The target is RTX toxin-activating lysine-acyltransferase.

Target sequence: MQPNTVDAQALGLAMQLLFKTDRKRFSIAAAYVWLWPAIRLGQLVTIEDEDGVWTGYALWAYLTPETANHLVLQDPPFLPISDWNEGDQLWILDFVAIPGHHRRLARALRHRLRPHFKQAHRLVRDKTGAMLGTKTYTLRKDG

Starting minibinder: MEEDLSPEERAALAELRRRLREVLDEIRRSGPTPELEIRVRIIAFEIYYEFDFPVGDEEYVDELL

Folding the sequences together gives this model.
Amino acid sequence: MQPNTVDAQALGLAMQLLFKTDRKRFSIAAAYVWLWPAIRLGQLVTIEDEDGVWTGYALWAYLTPETANHLVLQDPPFLPISDWNEGDQLWILDFVAIPGHHRRLARALRHRLRPHFKQAHRLVRDKTGAMLGTKTYTLRKDG
Amino acid sequence: MEEDLSPEERAALAELRRRLREVLDEIRRSGPTPELEIRVRIIAFEIYYEFDFPVGDEEYVDELL
């Protein structure tokens, strides 16, 4: 069993997707800081084409109020892997897809997360990855 | 189907669509800015995630996400 190989492959697939999107402007460090913990912890969802190439991903963490507060006040923002699953607040940390695929990604994300949460928080970043603010969404119940 | 939404939900979706159209019109008229692109990302995500409905002009919107 080679769990590091599987995780490295996921990181490679994520980078291929980023290259095709506006996120190609992330520094390597910024991409790694946000992708690696999500991959290691399995706190991501992907959509893929028939060949297994990623056409989108979304990442989330479960933060304490204290960690969330520190994250939104830091410049630059930093979230060590040990903090990604310490709390009860759902934070969507990235949402990336090939144009035309964002609705499918949102459906996959909602399916994965909806049974457990009434709210989702989101970091809002510019195209270089710098944090500009937050948004809280109140999640609909299934209609 | 929008008919399956409560009156409050239909009003919220309509307002999100109206606001998105306003931002897109501004981008087309004056070009994108980081602030306008972020507004598109916020609104489109809410429509997709909360309502699972298309946004209209979806290819163009998705290029801004």

All structures and binding changes described here are computed predictions, not laboratory measurements.

The first trial, Y49F in the binder's second helix, is predicted to be helpful and becomes the current lead. Phe49 keeps the tyrosine's contacts with target Leu109, Arg110 and Leu139 and also reaches Ile92, Ala120 and Tyr137. Removing the hydroxyl probably lets the ring settle into this largely nonpolar pocket. Beside it, binder Glu50 shifts toward target Tyr137 and the Thr138 backbone.

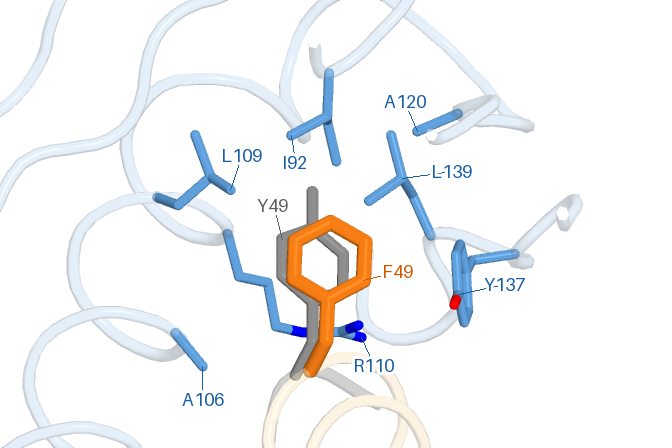
Y49F, with the old side chain in gray, the new one in orange and target residues including Ile92, Leu109 and Tyr137 in blue. Dashes in these pictures mark polar contacts in a single prediction; the text counts only contacts that most of the models share.

E46Q/E50F, on the same helix, gives a far poorer predicted binder. In the current lead, Glu46 forms a salt bridge with target Lys135, Glu50 forms one with target Arg140, and both lie against target Tyr137. The variant lacks both charges and cannot be placed reliably, though this trial cannot apportion the loss between the edits.

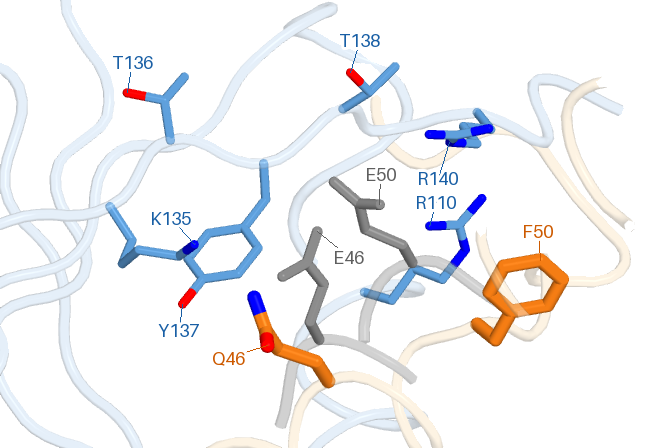
E46Q/E50F laid onto the lead's pose, near target Lys135, Tyr137 and Arg140.

E50Y alone underperforms severely in silico, leaving no dependable binding mode. An aromatic ring cannot reproduce the glutamate's charge pairing with target Arg140, and its bulk may also disrupt the hydrogen bond to the target's Thr138 backbone.

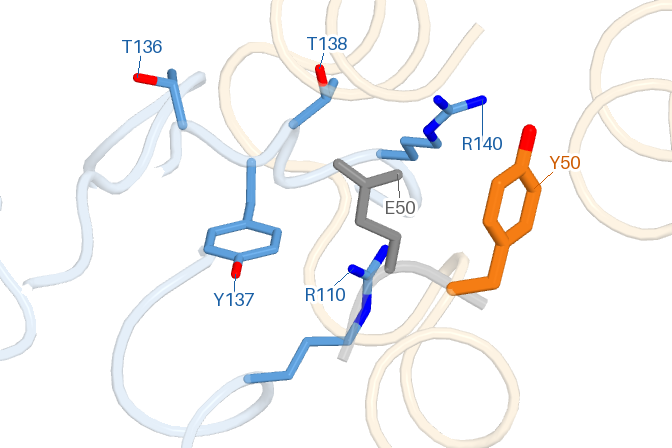
E50Y laid onto the lead's pose, beside target Tyr137, Thr138 and Arg140.

With E9M, in the first helix, the modelled interface deteriorates sharply. Glu9 rests against target Arg140 and forms a salt bridge with it. Methionine offers similar reach without the charge, which may be why the binder's placement becomes uncertain.

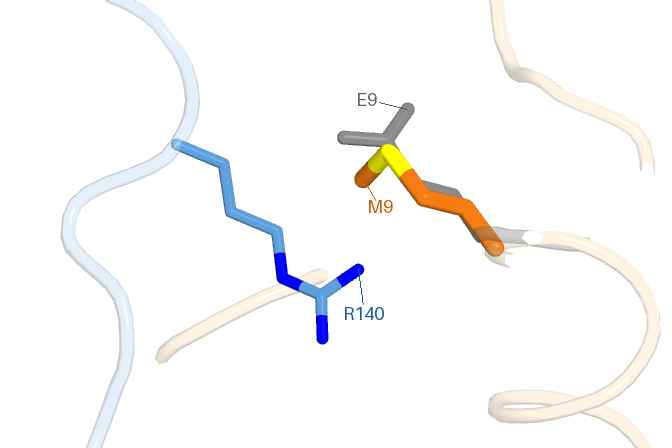
E9M laid onto the lead's pose, with target Arg140.

E46M is predicted to be very harmful. Methionine could in principle cover target Tyr137 as Glu46 does, but no convincing complex emerges. The neighbouring target Lys135 may need a polar partner here.

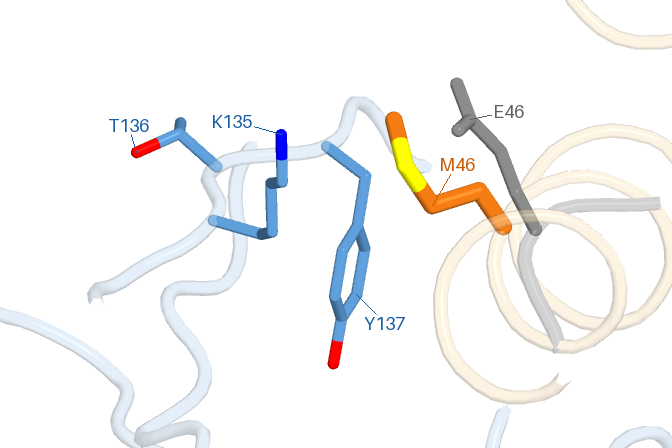
E46M with target Lys135, Thr136 and Tyr137.

E9W is far inferior by the score. Tryptophan can stack against arginine, yet the model finds no reliable arrangement to replace the pairing of Glu9 with target Arg140. As with methionine, nonpolar surface seems a poor substitute for the acid.

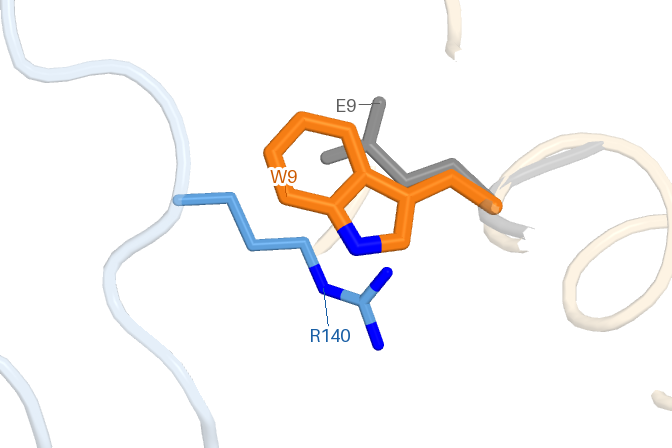
E9W laid onto the lead's pose, next to target Arg140.

E9Q/F45M underperforms by a wide margin in silico. Glutamine neutralises position 9, while methionine removes the second-helix ring that sits among target Ile92, Phe95, Arg122 and Tyr137. Either change could explain why the binder no longer docks with confidence.

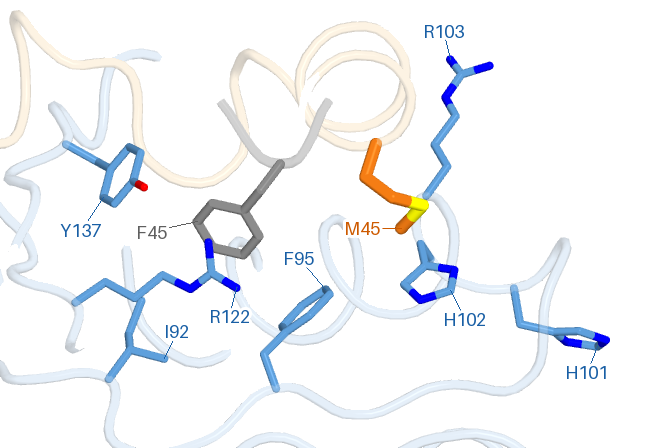
F45M from E9Q/F45M, laid onto the lead's pose among target Ile92, Phe95, Arg122 and Tyr137.

D52T, in the loop after the second helix, makes a much poorer predicted binder. Asp52 forms salt bridges with target Arg103 and Arg107, and its backbone hydrogen-bonds to Arg103. Neutral, branched threonine presumably cannot satisfy this basic patch, although the variant's position is too uncertain to read new contacts from.

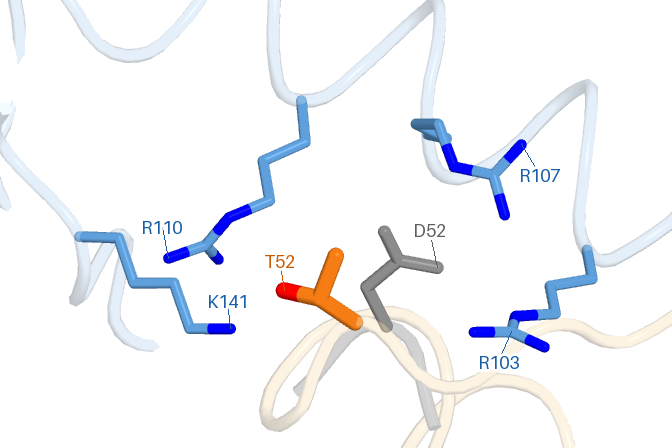
D52T laid onto the lead's pose, near target Arg103, Arg107 and Arg110.

F45Y is predicted to be strongly harmful. It adds only a hydroxyl, yet the model loses a trustworthy binding mode. The site around target Ile92 and Phe95 probably lacks either the room or a hydrogen-bond partner for that group.

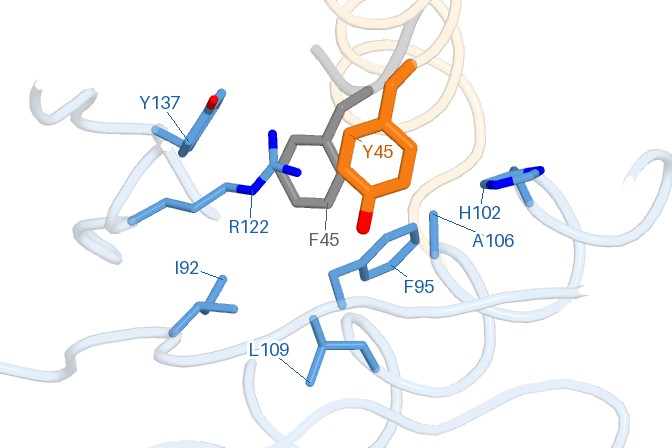
F45Y laid onto the lead's pose, among target Ile92, Phe95, Leu109 and Tyr137.

With E46N/F53A, the modelled interface improves, and both edits join Y49F in the current lead. Asn46 stays against target Tyr137 but gives up the salt bridge to Lys135, so that bridge is dispensable, at least in this combination. In the loop, Phe53 only grazes target Arg103 and Lys141, and Ala53 only Arg103. Binder Ile38 also gains contact with target Asp126. These contacts do not clearly explain the gain, and neither edit can be credited alone.

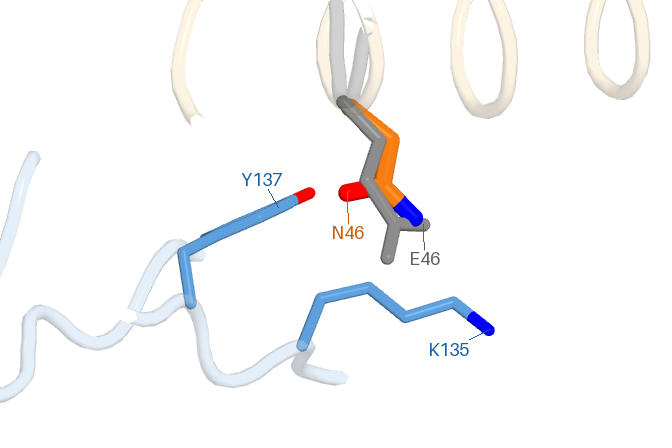
E46N from E46N/F53A, with target Lys135 and Tyr137.

A53L is inferior to the current lead by the score. Leucine, like alanine, hardly reaches target Arg103, so the contacts offer no explanation.

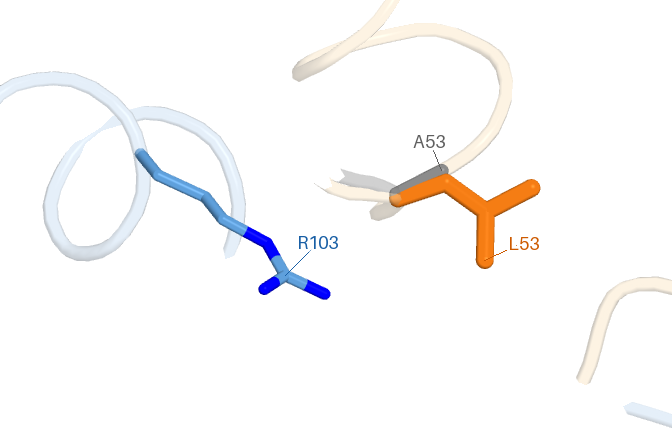
A53L beside target Arg103.

F49W yields a far poorer predicted binder. Tryptophan meets the same target residues as phenylalanine and keeps the backbone hydrogen bond to Arg110, while binder Phe51 gains contact with target Arg140. No lost contact accounts for the drop. Since tyrosine also trails phenylalanine, the pocket may prefer a smaller ring without a polar group.

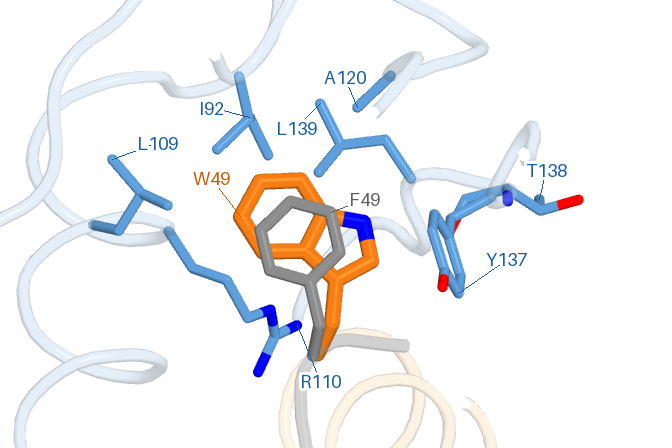
F49W among target Ile92, Leu109, Arg110, Ala120, Tyr137 and Leu139.

A53E is predicted to be harmless but brings no clear benefit, so the current lead keeps Ala53. The glutamate stays at the fringe of target Arg103 without forming a salt bridge, although binder Pro54 now leans on that arginine.

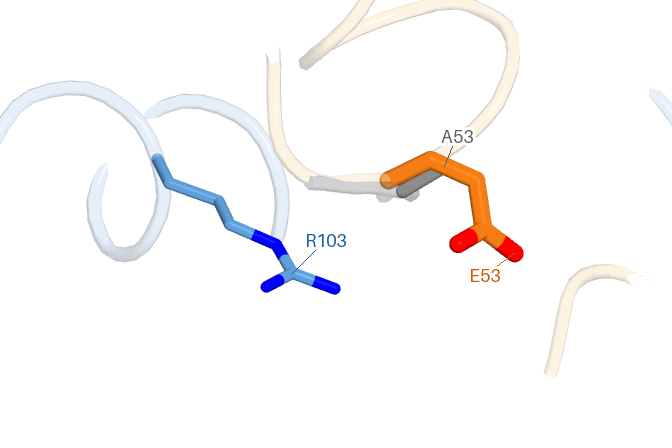
A53E beside target Arg103.

D52P causes the modelled interface to deteriorate drastically. In the current lead, Asp52 pairs with target Arg103, Arg107 and Arg110. Proline removes the charge and constrains the loop, and no reliable placement remains. Together with the threonine result, this suggests that the carboxylate matters.

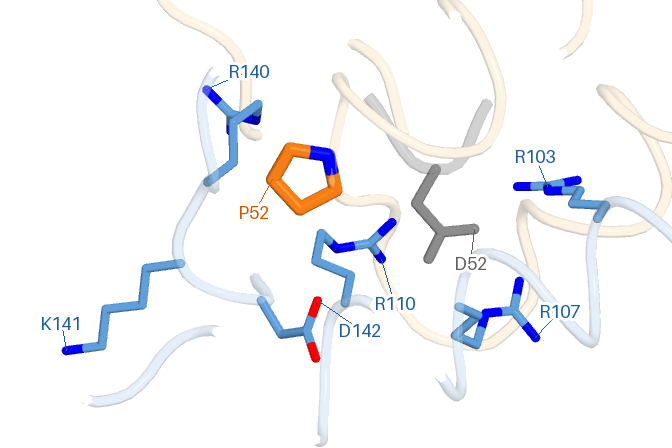
D52P laid onto the lead's pose, near target Arg103, Arg107 and Arg110.

I38Q/I42D, in the second helix, outperforms the current lead in silico, and both edits are carried forward. Gln38 keeps contact with target Leu132 but leaves Asp126. Asp42 stays against target Lys135 and trades the isoleucine's contact with Val124 for a salt bridge to Arg122. Binder Phe45 and Phe49 also pick up packing with target Ile92 and Leu113, respectively. The new charge pair is a plausible cause, but neither edit is tested separately.

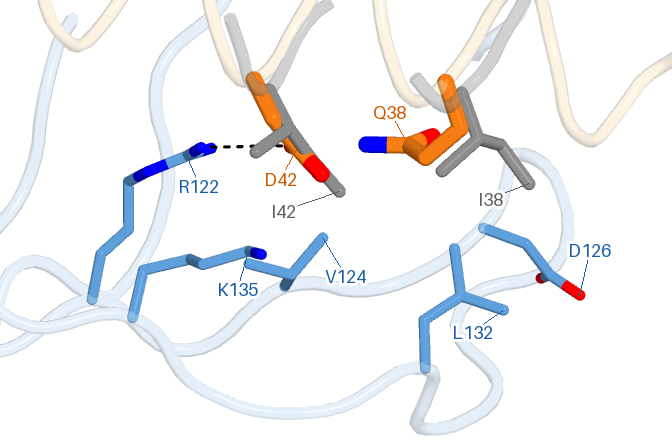
I38Q/I42D with target Arg122, Val124, Asp126, Leu132 and Lys135.

F45W/A53Q is predicted to be harmful and is not kept. Trp45 touches the same target residues as Phe45, and Gln53 only brushes target Arg103, but binder Phe49 loses contact with target Leu113. The larger ring may displace its neighbour, though a contribution from Gln53 cannot be excluded.

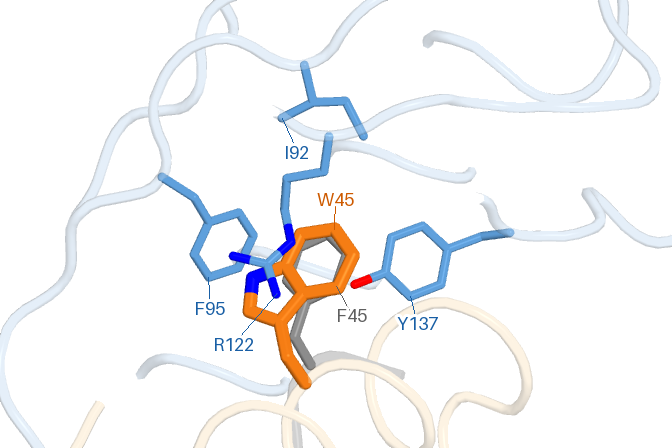
F45W from F45W/A53Q, among target Ile92, Phe95, Arg122 and Tyr137.

The best design overall carries I38Q/I42D/E46N/Y49F/F53A. It is a far better predicted binder than the start, and its interface is modelled with confidence.

Final sequence: MEEDLSPEERAALAELRRRLREVLDEIRRSGPTPELEQRVRDIAFNIYFEFDAPVGDEEYVDELL

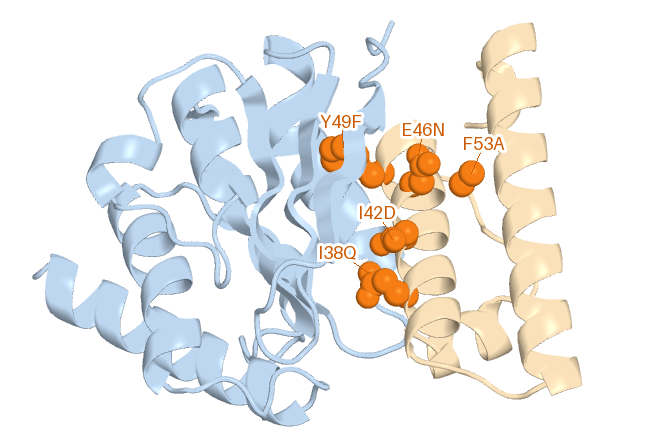
The whole final complex, with the target in pale blue, the binder in pale orange and side chains that differ from the start as orange spheres.

For this target, the predictions favor a helix that presents phenylalanines at binder positions 45 and 49 to the surface formed by target Ile92, Phe95, Leu109, Leu113, Ala120, Tyr137 and Leu139. Tyrosine fares worse at both positions, as does tryptophan at 49 and, in a paired edit, at 45. Binder Tyr48, Asp62 and Leu65 add contacts around target Gly100 to Arg103, but their preferences are untested.

Around that core, the predictions favor acids: binder Asp52 against target Arg103 and Arg107, Glu9 beside target Arg140, and Glu50 at the target's Thr138 backbone. Every variant that replaces one of these is far poorer in the model, even though neither glutamate forms a salt bridge in the final complex. Nonpolar residues at 9, aromatics at 50, and threonine or proline at 52 are best avoided.

Polar side chains are also favored at binder positions 38, 42 and 46, with Asp42 facing target Arg122, although the support for Gln38, Asp42 and Asn46 comes from paired edits. Methionine at 46 is strongly disfavored. Position 53 makes little contact, and there the predictions accept alanine or glutamate over leucine.